Mutating a minibinder against an HK97 gp10 family phage protein

A tryptophan sits on a strand of the target, among a phenylalanine, an arginine and several acidic side chains. The target is an HK97 gp10 family phage protein from Corallococcus terminator, possibly just one domain of it, and the binder is an 85-residue helical minibinder. All structures and outcomes here are computed by structure prediction, and none is measured in an assay.

Target sequence: MRTRMPKAQDDLVQALARARDLKPRLEAAADELNRSIEAVESTLSNMQLGVRASITMESLDEDGWSRDLTFGKESRTWRLLIEDGFSDPEMPHSTTPLLNCSREIRLNAAELLPDLVRKMVATAEEEIRRVETATAMARKVAAALSSEEPK

Starting binder: MRRRSRFDRFLRRRSRGSRRRRRALRRLYLYIRFQFRQLRELQGLSLSEAIEAIRSDLPTLAESFGLTSREVYDVFLLVVEEAAQ

The two are predicted to dock like this:
């Protein structure tokens, strides 16, 4: 019987050894990803803008299904969330904190965080305009009521 | 493109019945795919773990969707085959 290992088998053994050396590095990188996501979540929450923002990560239009990355309020806490759902309201919908999702979902979401922040800024600017319009309306009513007040 | 085409062919072969039955089969197909994505992508389950979790729920799905056990199992297998590709 031959006792010498084939060259292809040596390449496999080397690949397996390399994979073992890479495992702790991958785990450390994934932990850093989590810490970075936590930092973004905390920073956005501490701004206290109070506006919800969402961007679509993926959609299957024929199914009416979509997955959104959302910064929004869950259980009185502002969180980064993955929201899956259908346009058909009878079909299921789910909301999951991003930090509780698999590594692949967290990687995909992290790529979209700058766009999410830009969307949040745009939403806050629109909300400011809405408040200013409502304020102008309220001032008109207040002025009209004051002119009818007896002295 | 094979996923939608296979399901459409499945529907034609099995939906001699009403529009209501075809709608129920389509809704079940989407529901099982949704459950696979939830289990695999959000909860990180393996394919075999997700298959077993959904398999154990099939009797409840048959009742919920008003479909026979055979219809539900056939749709489940179609989704499993798609997920394994």
């Amino acid at each position: 019987m031959r006792t010498r290992m084939p060259k292809a088998q040596d390449d496999l053994v080397q690949a397996l050894a390399r994979a073992r050396d890479l495992k702790p590095r991958l785990e450390a990188a994934a932990d850093e990803l989590n810490r970075s996501i936590e930092a973004v979540e905390s920073t956005l929450s501490n701004m206290q803008l109070g506006v919800r923002a969402s961007i679509t990560m993926e959609s299957l239009d024929e199914d009416g299904w979509s997955r959104d990355l959302t910064f929004g309020k869950e259980s009185r806490t502002w969180r980064l969330l993955i929201e899956d759902g259908f346009s058909d309201p009878e079909m299921p919908h789910s909301t999951t904190p991003l930090l509780n999702c698999s590594r692949e979902i967290r990687l995909n979401a992290a790529e979209l965080l700058p766009d999410l922040v830009r969307k949040m800024v745009a939403t806050a600017e629109e909300e400011i305009r809405r408040v200013e319009t409502a304020t102008a309306m309220a001032r008109k009513v207040a002025a009209a009521l004051s002119s009818e007040e007896p002295k | 493109m094979r996923r939608r085409s296979r399901f459409d062919r499945f529907l034609r072969r099995r939906s001699r019945g009403s529009r209501r039955r075809r709608r129920a089969l389509r809704r079940l197909y989407l529901y099982i795919r949704f459950q696979f994505r939830q289990l695999r992508e959000l909860q990180g389950l393996s394919l075999s773990e997700a298959i077993e979790a959904i398999r154990s729920d099939l009797p409840t799905l048959a009742e919920s969707f008003g479909l026979t056990s055979r219809e539900v199992y056939d749709v489940f297998l179609l989704v499993v085959e798609e997920a394994a590709q």

The binder's second helix lies across the target's strands, near that tryptophan, Trp65, and reaches the loop carrying the target's Asp88 and Glu90. Each design mutates the parent, meaning the best design so far. Mutations always refer to the binder.

1. With L42V and A53R, the binder is predicted to be a large step ahead of the start. On the second helix, Leu42 rests against the target's Arg67 and Ile105, whereas Val42 meets Thr96 and forms a backbone-to-backbone hydrogen bond with Ser102. Position 53, on the third helix, has no steady contact either way, and binder Arg23 loses its salt bridge to Asp88. The shorter valine may let the backbones approach, but neither mutation is tested alone. Both are carried into the new parent.

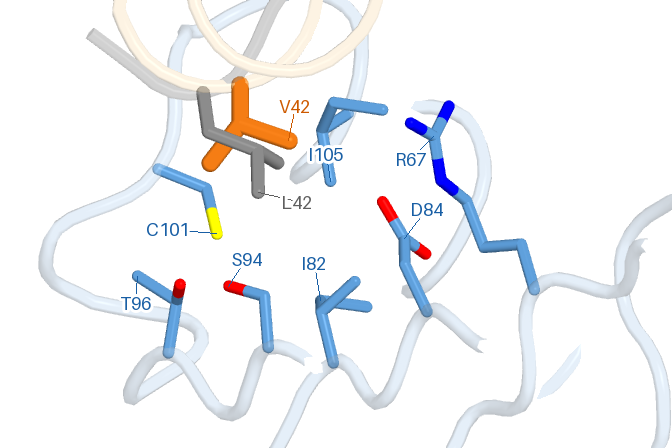
L42V, with the old side chain in gray, the new one in orange and target residues, including Arg67, Thr96 and Ile105, in blue. The close-ups each come from a single predicted structure, whose polar contacts are dashed; only those that persist from model to model count as bonds in the text.

2. Under Y31E and V42A, predicted affinity moves sharply downward. In the parent, Tyr31 of the second helix leans on the target's Pro92, and Val42 on Thr96. The variant cannot be placed reliably, so its contacts are unknown. Both mutations remove nonpolar surface, and Glu31 adds negative charge facing an acidic region, so either could be responsible. The parent stays.

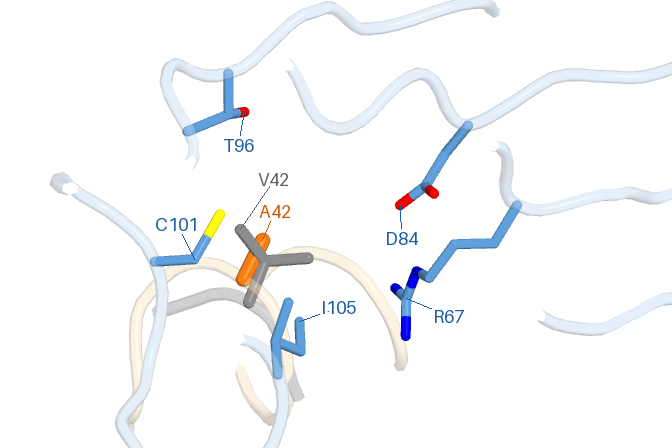
V42A near the target's Thr96, Cys101 and Ile105.

3. Following L30A, the binder is expected to bind much more weakly. Leu30, on the second helix, fits against the target's Asp63 and Phe86, while alanine only grazes Phe86 and Met91. Binder Gln38 also trades its hydrogen bond to Asp84 for one to Thr96, and binder Phe34 leaves His93. A methyl group is probably too small to fill the space beside Phe86, so leucine is retained.

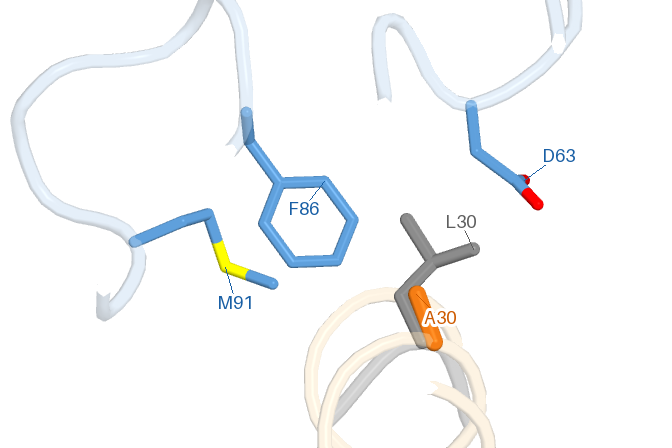
L30A beside the target's Asp63, Phe86 and Met91.

4. With D8N, the modelled hold on the target is essentially unchanged. Position 8, on the first helix, makes no steady contact as aspartate or asparagine, which plausibly explains why removing its charge matters so little. The mutation is not kept.

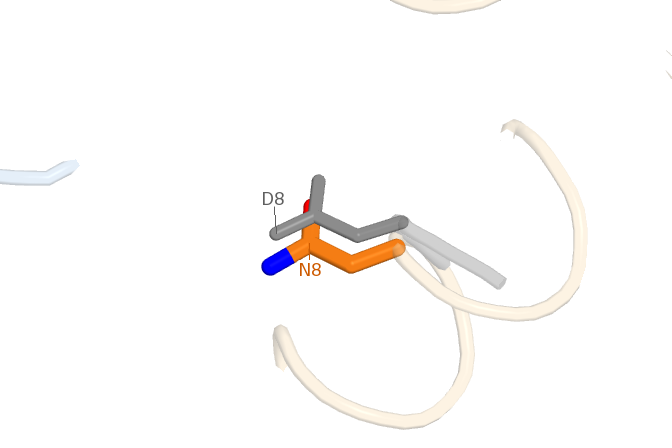
D8N, with no target residue near enough to draw.

5. For Q38D with V42I, the computed verdict is inconsequential. Gln38, on the second helix, hydrogen-bonds to the target's Asp84 and Ser94; aspartate loses those bonds and puts a like charge beside Asp84. Ile42 keeps the Ser102 backbone bond and the Thr96 contact, and also reaches Arg67, Ile82, Cys101 and Ile105. Binder Phe34 shifts toward Leu60 and Asp63. Better packing may offset the repulsion, or both changes may be minor. Neither is carried forward.

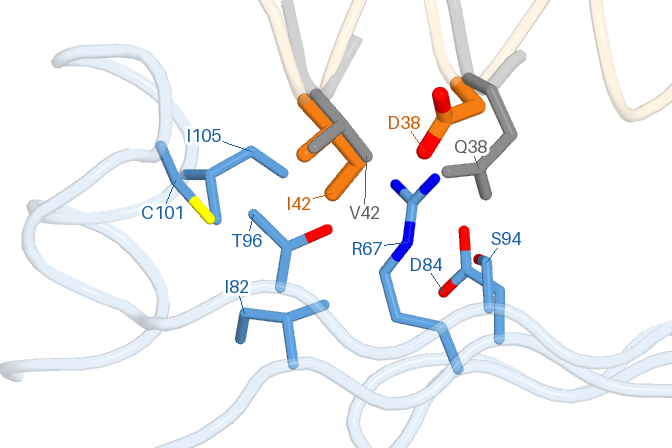
V42I and Q38D among the target's Ile82, Asp84, Ser94, Thr96 and Ile105.

6. R27K has no appreciable effect on predicted binding. Arg27, on the second helix, forms salt bridges with the target's Asp88 and Glu90 and lies against Met91. Lysine gives up Asp88 but keeps the other two, suggesting that a long, positive side chain is enough here. The parent keeps arginine.

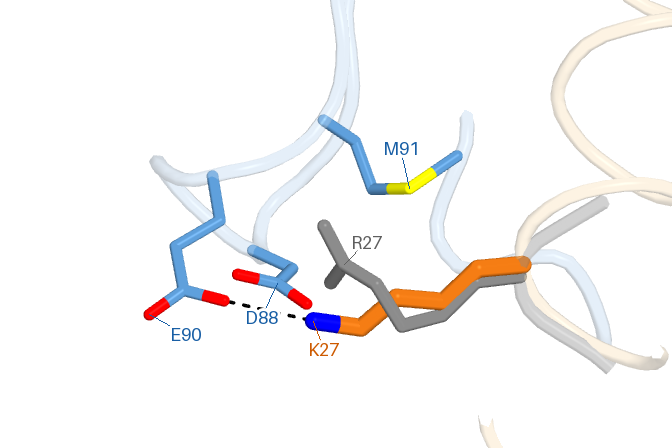
R27K facing the target's Asp88, Glu90 and Met91.

7. The binding prediction for E41M is a large loss. Glu41, on the second helix, forms a salt bridge with the target's Arg67 and a backbone hydrogen bond with Ser102, though it also sits near the like-charged Glu58. With methionine, no dependable complex emerges. A neutral side chain cannot pair with arginine, and that pairing appears to be worth more than any relief from Glu58. Glutamate stays.

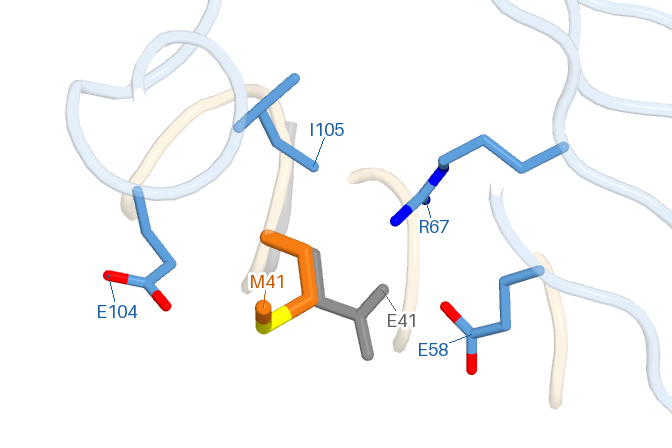
E41M overlaid on the parent's pose, near the target's Glu58, Arg67, Glu104 and Ile105.

8. Under R4W and R27K, predicted affinity hardly moves. Arg4, on the first helix, touches the target's Glu62 and hydrogen-bonds to its backbone. Tryptophan also touches and hydrogen-bonds to Glu62, and extends to Asp63. Lys27 again keeps Glu90 and Met91 without Asp88. Since R27K is neutral alone, the larger ring seems to add little, and both mutations are set aside.

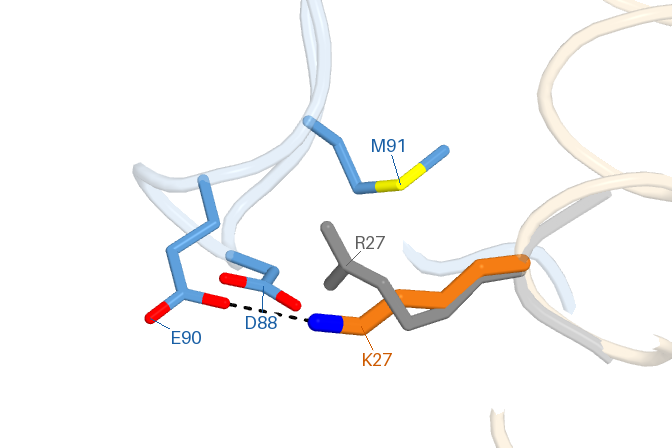
R27K with the target's Asp88, Glu90 and Met91.

9. Following R37D and V42Y, the binder is modelled to bind far more weakly. In the parent, Arg37 of the second helix lies along the target's Trp65 and forms a salt bridge with Asp63, while Val42 meets Thr96. The variant's position on the target is uncertain. Charge reversal could turn attraction into repulsion, and tyrosine could crowd the backbone bond to Ser102, but these causes cannot be separated. The parent stands.

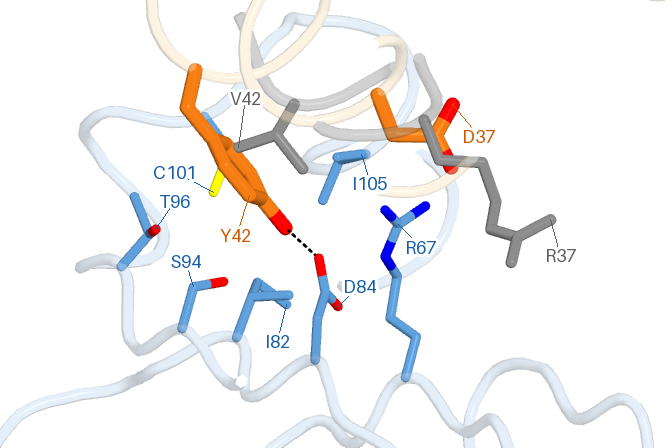
V42Y and R37D, with the target's Arg67, Asp84, Thr96 and Ile105.

10. With R23Y and F34H, the predicted hold stays about the same. Both sit on the second helix. Arg23 has no steady partner in this parent, and tyrosine merely brushes the target's Asp88. Phe34 nestles among Trp65, Asp84, Phe86, Pro92 and His93. Histidine still lies against Asp84, Phe86 and Pro92 and hydrogen-bonds to Trp65 and Ser94, while binder Gln38 loses its own Ser94 bond. A polar ring seems acceptable in this partly polar hollow, but neither mutation is adopted.

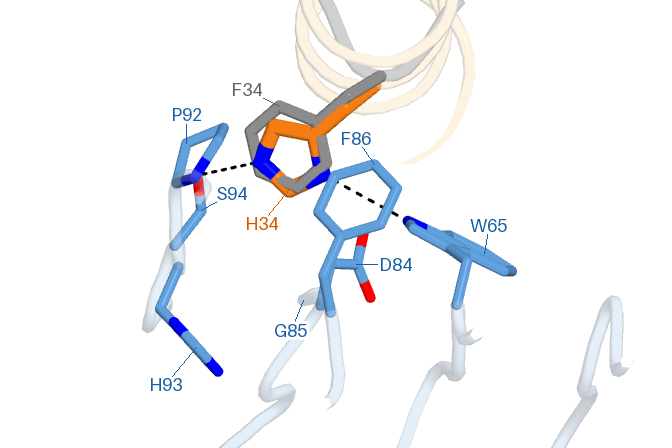
F34H among the target's Trp65, Asp84, Phe86, Pro92 and Ser94.

11. The computed verdict on R70D is no real change. Position 70, on the fourth helix, has no steady target contact with either charge, so it probably lies too far from the interface to matter. The parent is unchanged.

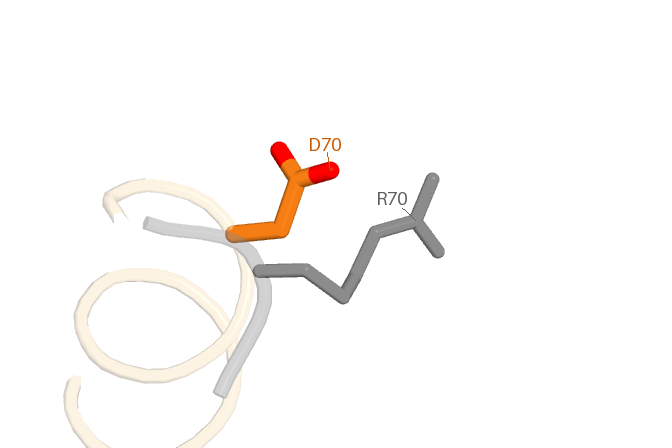
R70D, with no target residue in drawing range.

12. M1L with R37Y greatly weakens predicted binding, and no trustworthy pose results. Met1, at the binder's tip, has no steady contact to lose. Tyrosine at 37 could in principle lie against the target's Trp65, but it cannot replace arginine's salt bridge to Asp63. That makes R37Y the likelier cause, although the pair is tested together. Both are dropped.

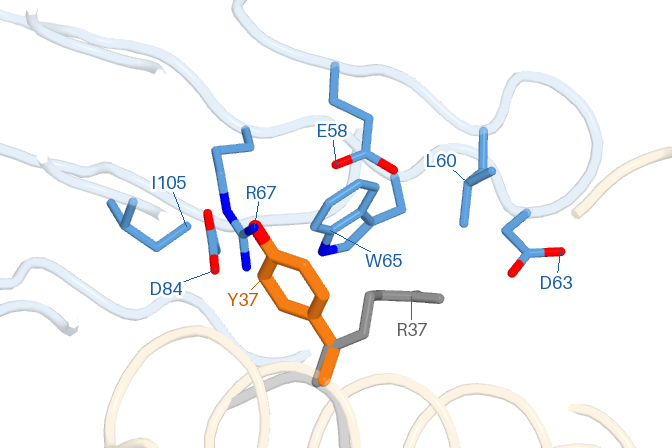
R37Y laid onto the parent's pose, near the target's Glu58, Asp63, Trp65 and Arg67.

13. The binding prediction for R4I is roughly level with the parent. Arginine's contact and hydrogen bond with the target's Glu62 disappear, and isoleucine finds no steady partner. Together with the tryptophan variant, this suggests that position 4 contributes little. Arginine remains.

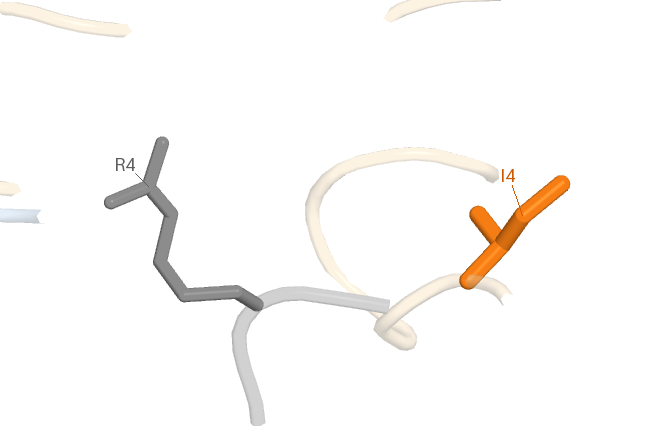
R4I, with the old binder laid onto the new pose and no target residue close enough to draw.

14. Under R37Y and G44A, expected affinity falls steeply, and the binder has no reliable placement. R37Y again removes the side chain that meets the target's Asp63 and Trp65. Gly44, in the loop after the second helix, only skims Ser102, though alanine could strain that turn. Every design lacking Arg37 suffers a large predicted loss, which implicates that residue without isolating it. The parent stays.

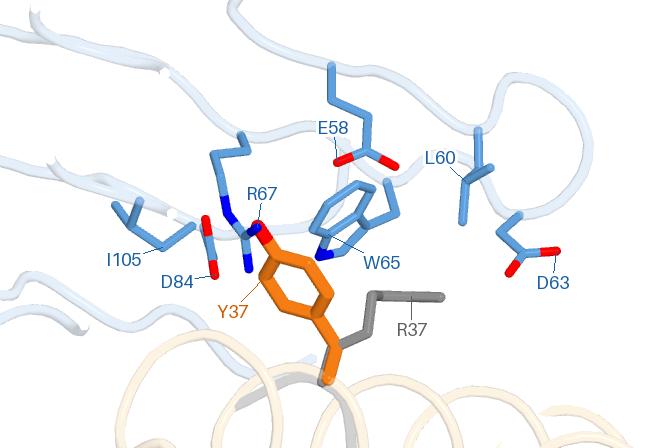
R37Y superposed on the parent's pose, beside the target's Leu60, Asp63 and Trp65.

15. Following L30V and E41Q, the binder is predicted to bind more weakly. Val30 still touches the target's Phe86, but exchanges Asp63 for Met91. Gln41 keeps the Ser102 backbone bond and is no longer repelled by Glu58, but its link to Arg67 is a hydrogen bond in place of a salt bridge. Binder Phe34 again shifts toward Leu60 and Asp63. The loss is milder than with L30A or E41M, perhaps because each replacement preserves part of the original role. Neither can be singled out, and neither is kept.

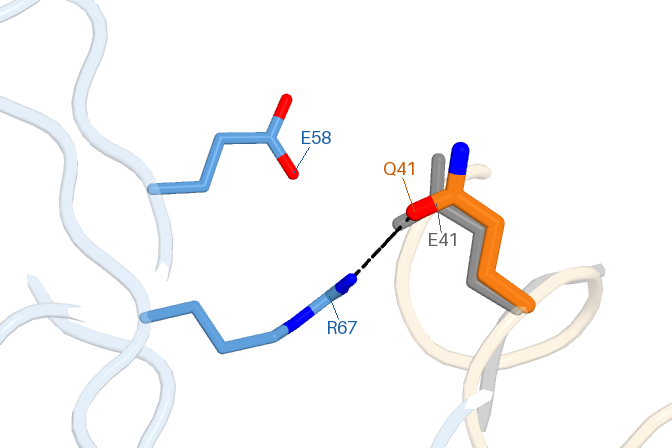
E41Q near the target's Glu58 and Arg67.

16. With Q38L, the predicted hold on the target tightens. Glutamine's hydrogen bonds to the target's Asp84 and Ser94 give way to leucine resting against Ser94. Binder Arg23 regains Asp88, Arg27 hydrogen-bonds to the Glu90 backbone, and Phe34 reaches Leu60 while leaving Asp84 and Pro92. Arg4 also lifts off Glu62. As the Asp38 design hinted, glutamine's bonds seem dispensable, and a nonpolar side chain may seat the helix better. Q38L is carried forward.

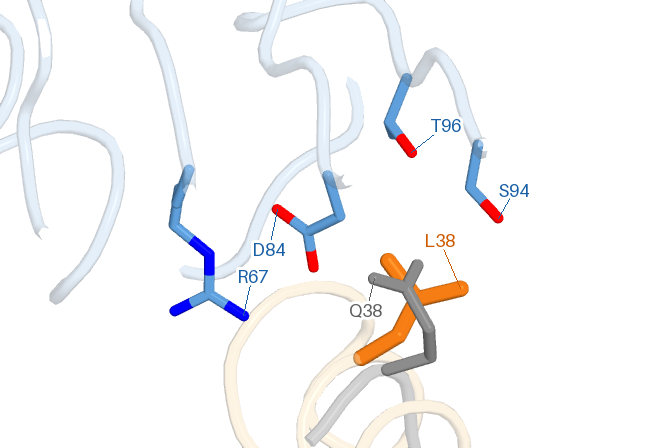
Q38L among the target's Arg67, Asp84, Ser94 and Thr96.

The best design overall carries L42V, A53R and Q38L. It has a confidently modelled interface and is predicted to bind far better than the start.

Final binder: MRRRSRFDRFLRRRSRGSRRRRRALRRLYLYIRFQFRLLREVQGLSLSEAIERIRSDLPTLAESFGLTSREVYDVFLLVVEEAAQ

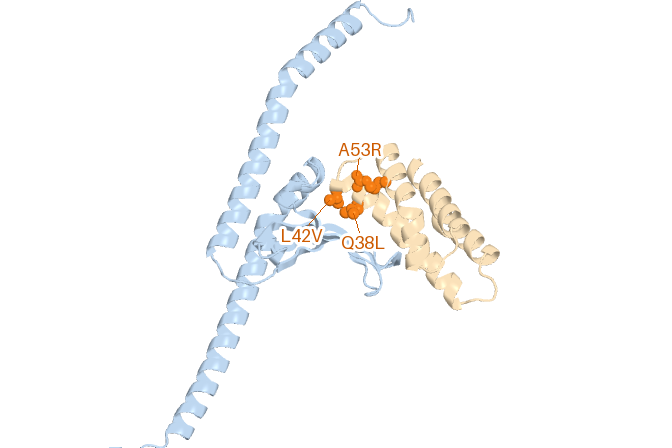
The final complex, with the target in pale blue, the binder in pale orange and side chains that differ from the start as orange spheres.

The predictions favor a second helix that combines nonpolar packing with well-placed charges. The firmest evidence, from single mutations, supports leucine at binder position 30 against the target's Phe86, leucine at 38 over Ser94, and glutamate at 41 opposite Arg67. Paired mutations point to arginine at 37 along Trp65, near Asp63 and Glu58, and to valine or isoleucine at 42 by Thr96 and Ile105. Position 34 accepts a phenylalanine or histidine ring, and position 27 takes arginine or lysine toward Glu90. Tyr31 against Pro92 is worth retaining, though it is never tested alone. Positions 4, 8 and 70 tolerate the changes tried.

The predictions argue against shrinking Leu30 or removing the charge of Glu41. Less certainly, they also disfavor replacing Arg37, putting an acid at 31, or making position 42 very small or bulky.